# Side-chain swaps in a nanobody designed against a Leptospira KTSC domain protein

The target is a KTSC domain protein from Leptospira, and the sequence used here may be a single domain of it. The binder is a 118-residue nanobody (VHH). All structures and binding effects below are computed rather than measured, and may be mistaken.

Target sequence: MLIKTEFSAVDRTLERHFVTSPLIKAIGYDTETRTLEIEFHTDEILTYREISFDVYVTFMAAPSKAEFWQLYIK

Starting nanobody: QVQLQESGGGLVQAGGSLRLSCAASAADFSIYPMGWYRQAPGKERAAAAAALNNGETLAADSVKGRFTISRDNAKNTVYLQMNSLKPEDTAVYYCAAIDWRRPGLRYWGQGTQVTVSS

In silico complex, binder last:
């Protein structure tokens, strides 16, 4: 499957990757700023700071993105 | 339960290349996301790259395009190909196995020193 990403209008530093989830549309991470972005199917984007690369990697590997978000991110 | 041993570090000139290897002792290596981390003098250990168990790879912005992580599940081995090395890449490089069920739980190797001279 081709992954289509959109850059933020503010700058082009954070690319989001589509995921399979009924709630979450795409997830992006910037390792230098330790910033996680979550785009929901509603087009709302939430930004989380102080997120380690480990948490991001584990998030991307989780079977349920919505459950992981609720338990470990939110 | 997972033991990791890094190799391939050393002294290299700026612009040069190195390939790090990480041998894993684990019965179920293929289920672990694997990562390479580095710790420069006086700095916190920071993630450089990860290879997910589904074949996807992730890389820190500072090394994107220069470092390539790969894994060989048949050999229980993870590699980090480091190209276009800069003095800022000087660090101890650590291999890690990550347990997705416990996001803070990692199995660490002992580390291998990479020194990039200008």

The site centres on a helical stretch of the target running from F53 to A61, whose exposed side chains are largely nonpolar apart from D54 and T58. Target A62 and P63 lead from it to a helix bearing E67, F68 and Y72, and target D30, T31 and E32 form a polar edge.

Numbering is sequential along each chain and follows no antibody scheme. Swaps are always in the binder. Each variant is built on and compared with the baseline, the best design up to that point.

## Variant 1: R101->K

Introducing R101->K gives no appreciable shift in predicted binding. The CDR3 arginine only grazes target Y72, and lysine makes no lasting contact. The swap keeps the positive charge and gives up very little, which may explain the result. The baseline is retained.

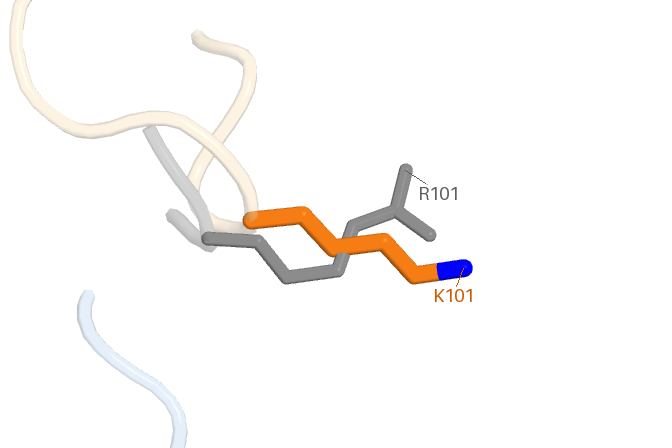
R101->K, with the old binder laid onto the new pose and no target residue near enough to draw; in the close-ups, old side chains are gray, new ones orange and target residues blue. Throughout, dashed lines are the polar contacts of just the one model drawn; the description keeps to bonds found in a majority of the models.

## Variant 2: P103->L

Once P103->L is in the sequence, affinity is expected to be about the same. This CDR3 proline rests against target T58, F68 and Y72. Leucine keeps those partners and also reaches target V55. The largely nonpolar patch evidently has room for it, but the added contact brings no clear benefit, and proline stays.

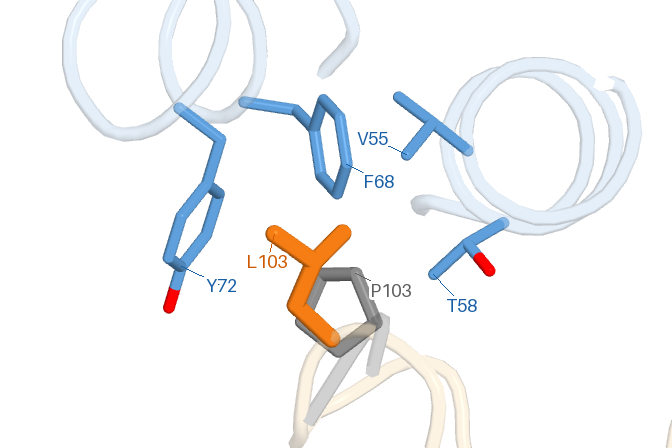
P103->L beside target V55, T58, F68 and Y72.

## Variant 3: R106->S

With R106->S, modelled binding is neither clearly stronger nor weaker. Serine in CDR3 is short and uncharged, and loses the salt bridge that arginine forms with target D54. That aspartate also gives up its hydrogen bond to binder Y37 and gains one to the backbone of binder A47. The salt bridge appears dispensable, perhaps because D54 can find other partners. The swap is not kept.

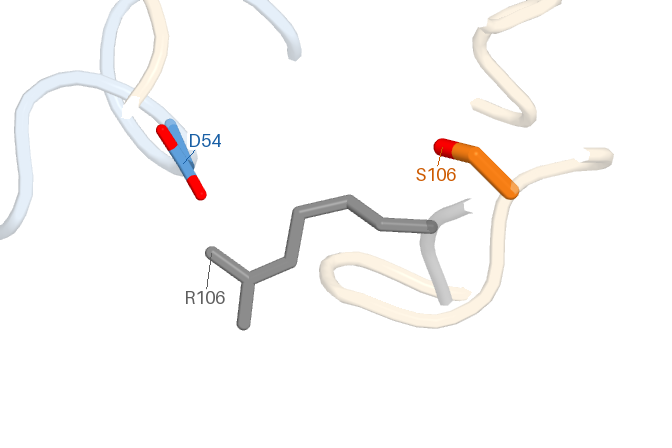
R106->S beside target D54.

## Variant 4: D99->Y/W100->F

The binder with D99->Y/W100->F is predicted to be comparable to the baseline. In CDR3, the aspartate brushes target T58, whereas tyrosine has no persistent partner. Tryptophan lies against target A62 and P63, and the smaller phenylalanine retains only P63. Binder L58 also loses touch with target F53. These losses seem to cost little, though the two swaps cannot be judged separately. Neither is carried forward.

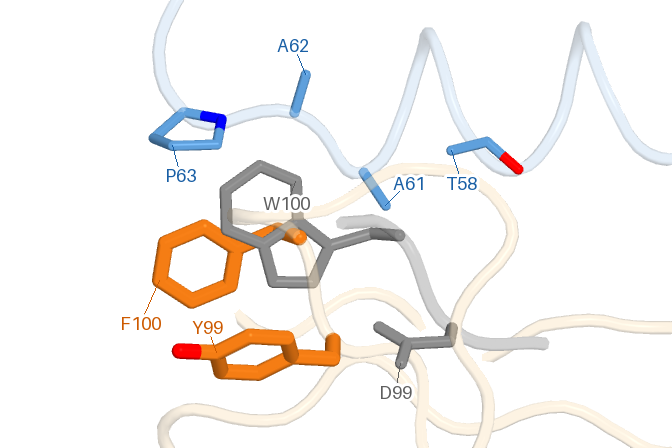
D99->Y/W100->F with target T58, A61, A62 and P63.

## Variant 5: L52->R/L58->P

For L52->R/L58->P, the prediction is greatly reduced binding. Both leucines are in CDR2: L52 meets target M60, and L58 sits among target F53, Y56, V57 and M60. The variant cannot be placed reliably on the target, so its contacts are unknown. Arginine brings a charge to a nonpolar surface, while proline shortens the side chain and may distort the backbone. Either could be responsible, and both are discarded.

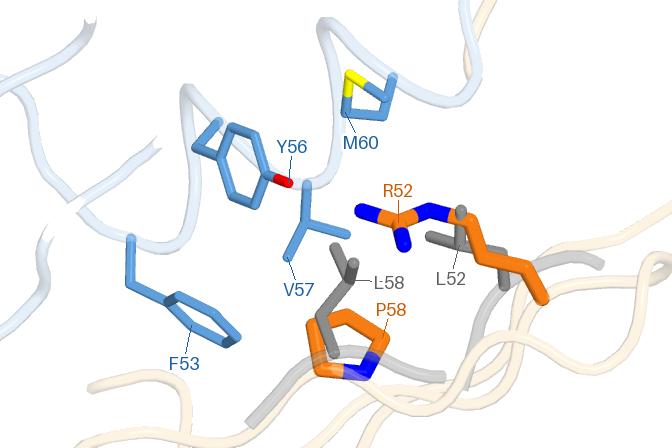
L52->R/L58->P with target F53, Y56, V57 and M60.

## Variant 6: L52->V/P103->A

Introducing L52->V/P103->A leaves predicted binding essentially where it was. Valine keeps leucine's contact with target M60 and adds target A61. Alanine lets go of target T58, F68 and Y72. Meanwhile, binder W100 picks up target T58 and F68 and forms a hydrogen bond to the backbone of target A61. The tryptophan may be covering for the lost proline contacts. The baseline stands.

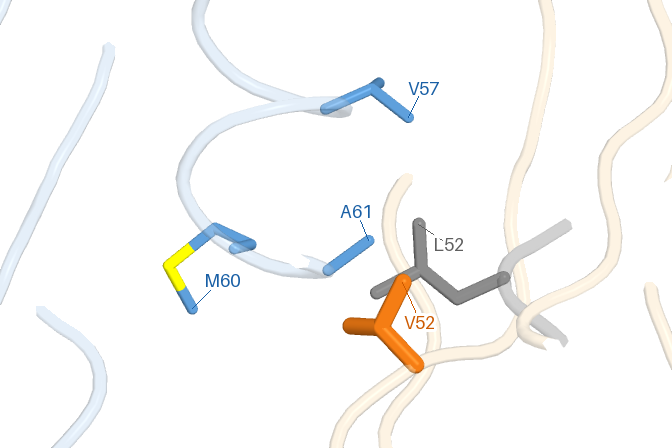
The L52->V swap with target V57, M60 and A61.

## Variant 7: P103->Y

With P103->Y in place, expected affinity is roughly unchanged. Tyrosine only skims target Y72, giving up proline's closer fit against target T58, F68 and Y72. Leucine, alanine (in a pair) and tyrosine all give similar outcomes despite quite different contacts, which suggests that little depends on this side chain in the present baseline. Proline is retained.

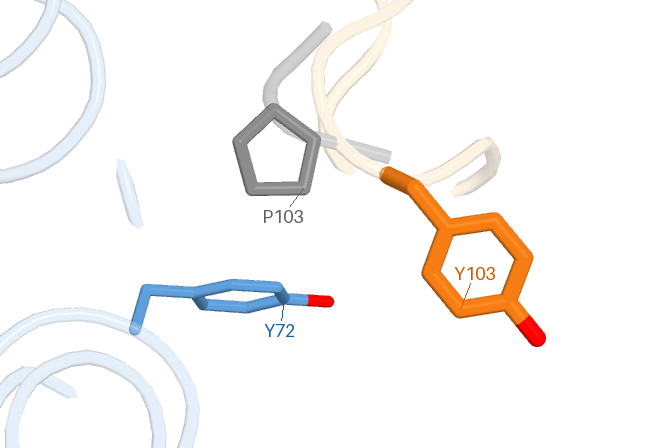
P103->Y beside target Y72, with the old binder laid onto the new pose.

## Variant 8: L58->S

The predicted effect of L58->S is that binding weakens. No dependable pose emerges for the variant. A small, polar serine is poorly suited to the surface that leucine covers, made of target F53, Y56, V57 and M60. Because this swap stands alone, it points directly to binder L58 as an anchor, probably through burial of that hydrophobic patch. Leucine stays.

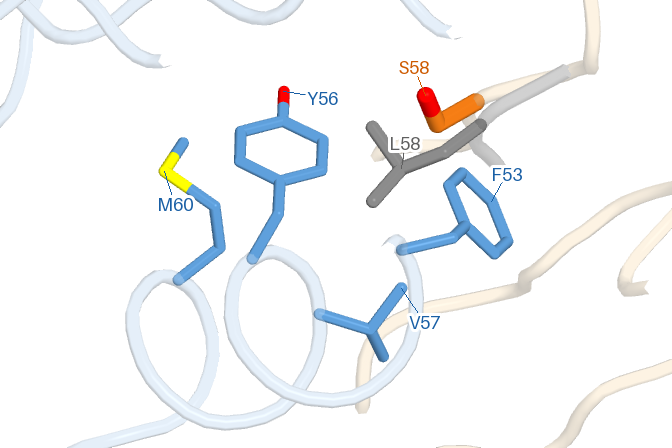
L58->S with target F53, Y56, V57 and M60.

## Variant 9: P33->R/L52->F

The binder with P33->R/L52->F is predicted to bind far more weakly than the baseline. In the baseline, P33 of CDR1 touches target A61, and L52 touches the neighbouring target M60. The variant's position on the target is too uncertain to assign contacts. Both replacements are bulkier and could crowd the end of the helix, but the loss cannot be pinned on either. The pair is dropped.

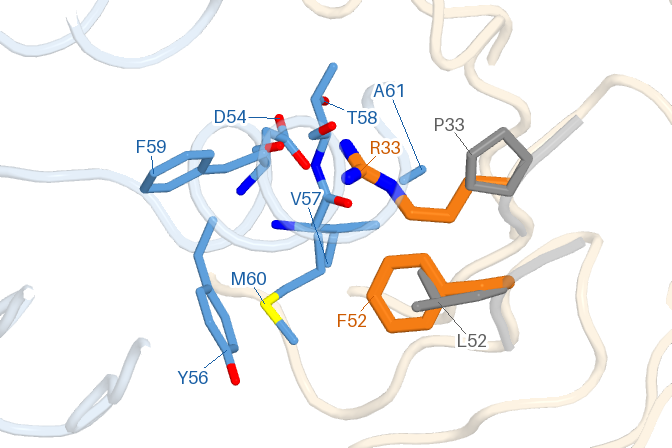
P33->R/L52->F laid onto the baseline pose, with target residues including V57, T58, M60 and A61.

## Variant 10: A50->N/L58->M

For A50->N/L58->M, the computed outcome is reduced binding. The CDR2 alanine normally sits against target V57, which binder L58 also covers along with target F53, Y56 and M60. The variant has no well-defined pose. Asparagine may be too large and polar for this spot, and the flexible methionine may fit less snugly than leucine. Their effects are not separable, and neither is adopted.

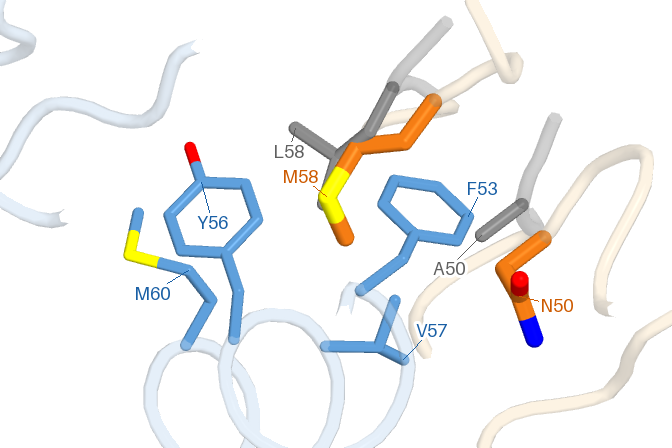
A50->N/L58->M with target F53, Y56, V57 and M60.

## Variant 11: R106->K

Introducing R106->K produces little change in modelled binding. Lysine preserves the salt bridge with target D54 and also lies against that residue. Since serine gives a similar result with no salt bridge at all, charge at this position seems to matter little. Arginine remains.

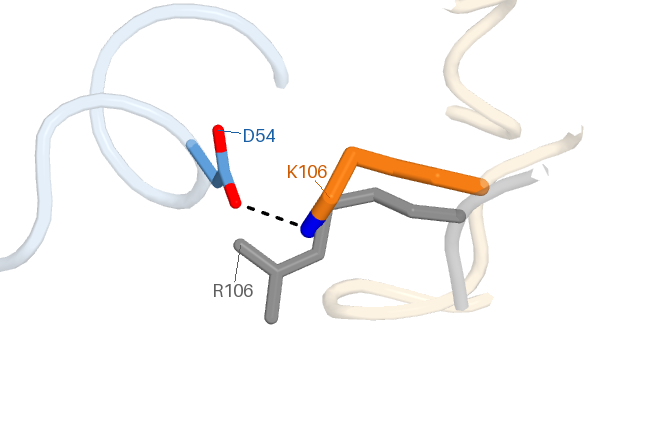
R106->K beside target D54.

## Variant 12: D99->S

Once D99->S is in the sequence, predicted affinity is much as before. Serine, like aspartate, makes only glancing contact with target T58, and binder W100 slips away from target A62. Together with the earlier tyrosine, this suggests that position 99 is peripheral to the interface. The baseline is unchanged.

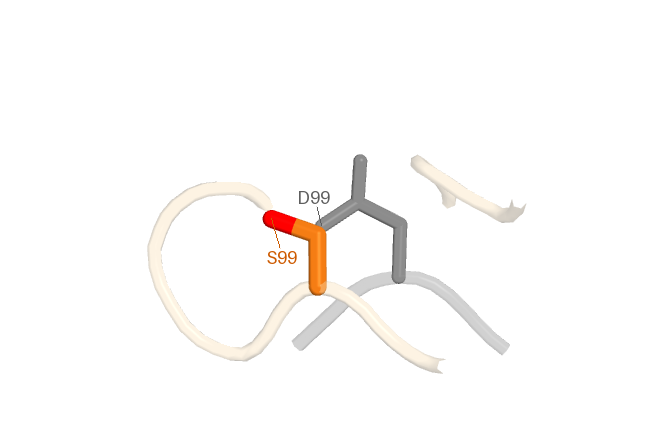
D99->S, with no target residue near enough to draw.

## Variant 13: W100->M

The predicted effect of W100->M is that binding strengthens. Tryptophan lies against target A62 and P63, whereas methionine contacts target T58, A61 and A62, closer to the central helix. The gain comes even though binder P103 loses target F68 and Y72. A slender, flexible chain may settle among these small residues better than a rigid ring, consistent with the lack of gain from the phenylalanine-containing variant. This becomes the baseline.

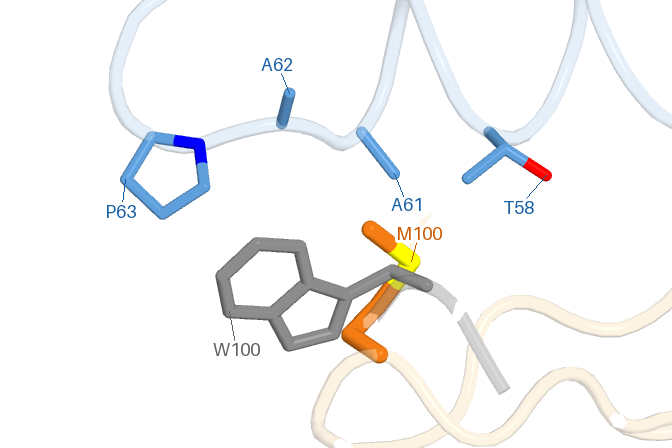
W100->M with target T58, A61, A62 and P63.

## Variant 14: L52->T/I98->M

The binder with L52->T/I98->M is predicted to bind more strongly than the baseline. Threonine keeps target M60 and adds target A61. In CDR3, methionine keeps isoleucine's contact with target V57 and extends to target D54.

The surroundings shift as well. Binder P103 regains target F68 and Y72, and the backbone of binder G104 forms a hydrogen bond to target D54. Binder Y37 releases target D54, and binder P33 releases target A61. A shorter side chain at 52 and a longer one at 98 may seat the helix better, but neither can be credited alone. Both enter the baseline.

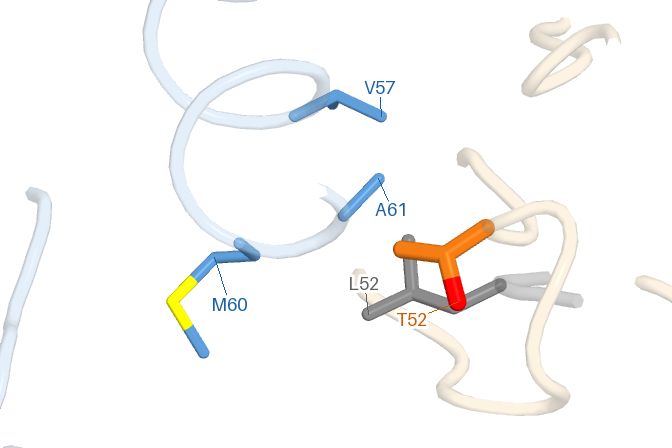
The L52->T swap with target V57, M60 and A61.

## Variant 15: T52->V

For T52->V, the prediction is sharply reduced binding. Valine touches target M60 and A61 just as threonine does, so the contacts do not explain the drop. The two are similar in shape, with a methyl replacing a hydroxyl. That hydroxyl might support the CDR2 loop or suit a partly exposed spot, although no hydrogen bond from it to the target is seen. Valine is tolerated in variant 6, alongside P103->A and before either methionine is present, so any such preference appears to depend on context. Threonine stays.

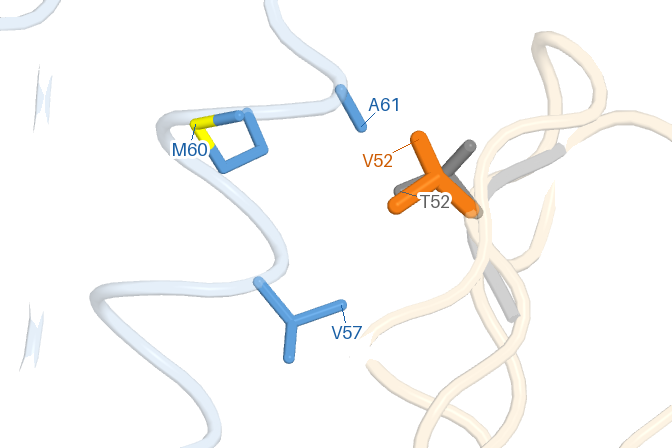
T52->V with target V57, M60 and A61.

## Variant 16: R102->P

Introducing R102->P improves predicted binding. The CDR3 arginine has no stable partner on the target, whereas proline rests against target Y72. Further away, binder D61 gains hydrogen bonds with the backbone and side chain of target T31. Binder Y37 loses contact with target F53, and binder G104 loses its hydrogen bond to target D54. Proline pairs well with aromatic rings and, next to binder P103, may stiffen the loop; either effect could contribute. The swap joins the baseline.

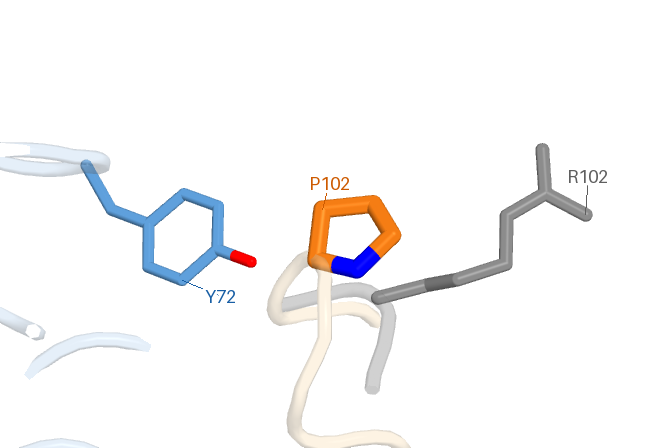
R102->P beside target Y72.

## The resulting design

The best design overall is variant 16, carrying L52->T/I98->M/W100->M/R102->P. It is predicted to bind far better than the starting nanobody, with moderate confidence in the modelled interface.

Final sequence: QVQLQESGGGLVQAGGSLRLSCAASAADFSIYPMGWYRQAPGKERAAAAAATNNGETLAADSVKGRFTISRDNAKNTVYLQMNSLKPEDTAVYYCAAMDMRPPGLRYWGQGTQVTVSS

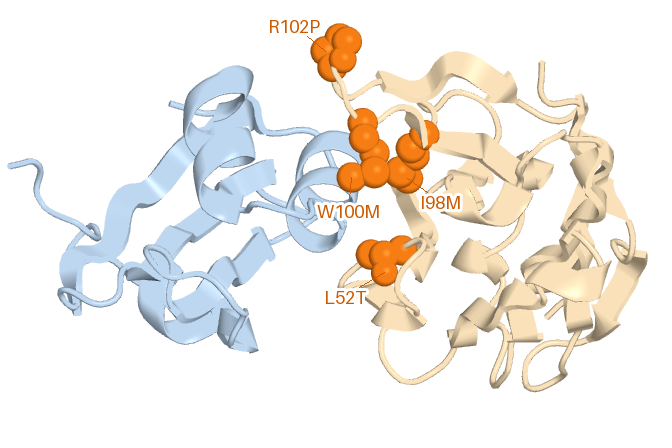
The whole final complex, with the target pale blue, the binder pale orange and side chains that differ from the start as orange spheres.

## What this target wants from a binder

The predictions favor close, mostly nonpolar coverage of the target's central helix. In CDR2, this means leucine at 58 over target F53, Y56, V57 and M60, with the small A50 alongside. At binder position 52, facing target M60 and A61, they favor threonine in the final context.

In CDR3, they favor a flexible methionine at 100 against target T58, A61 and A62. Methionine at 98 spans target D54, V57 and T58, though its benefit is seen only together with T52. Proline is favored at 102 against target Y72, while neighbouring P103 covers target V55, F68 and Y72.

Polar contacts line the rim: binder D61 with target T31, binder N54 with the backbone of target A61, and binder R101 in a salt bridge with target E67. None is tested in the final setting, nor is the closeness of binder D61 to the like-charged target D30. On the starting design, swaps at binder positions 99, 101, 103 and 106 make little predicted difference.

The predictions argue against serine at 58 and against valine at 52 in the later baseline. They also disfavor the pairs that bring bulk, charge or polarity to positions 33, 50 and 52, or proline or methionine to 58, although the individual culprits remain unresolved.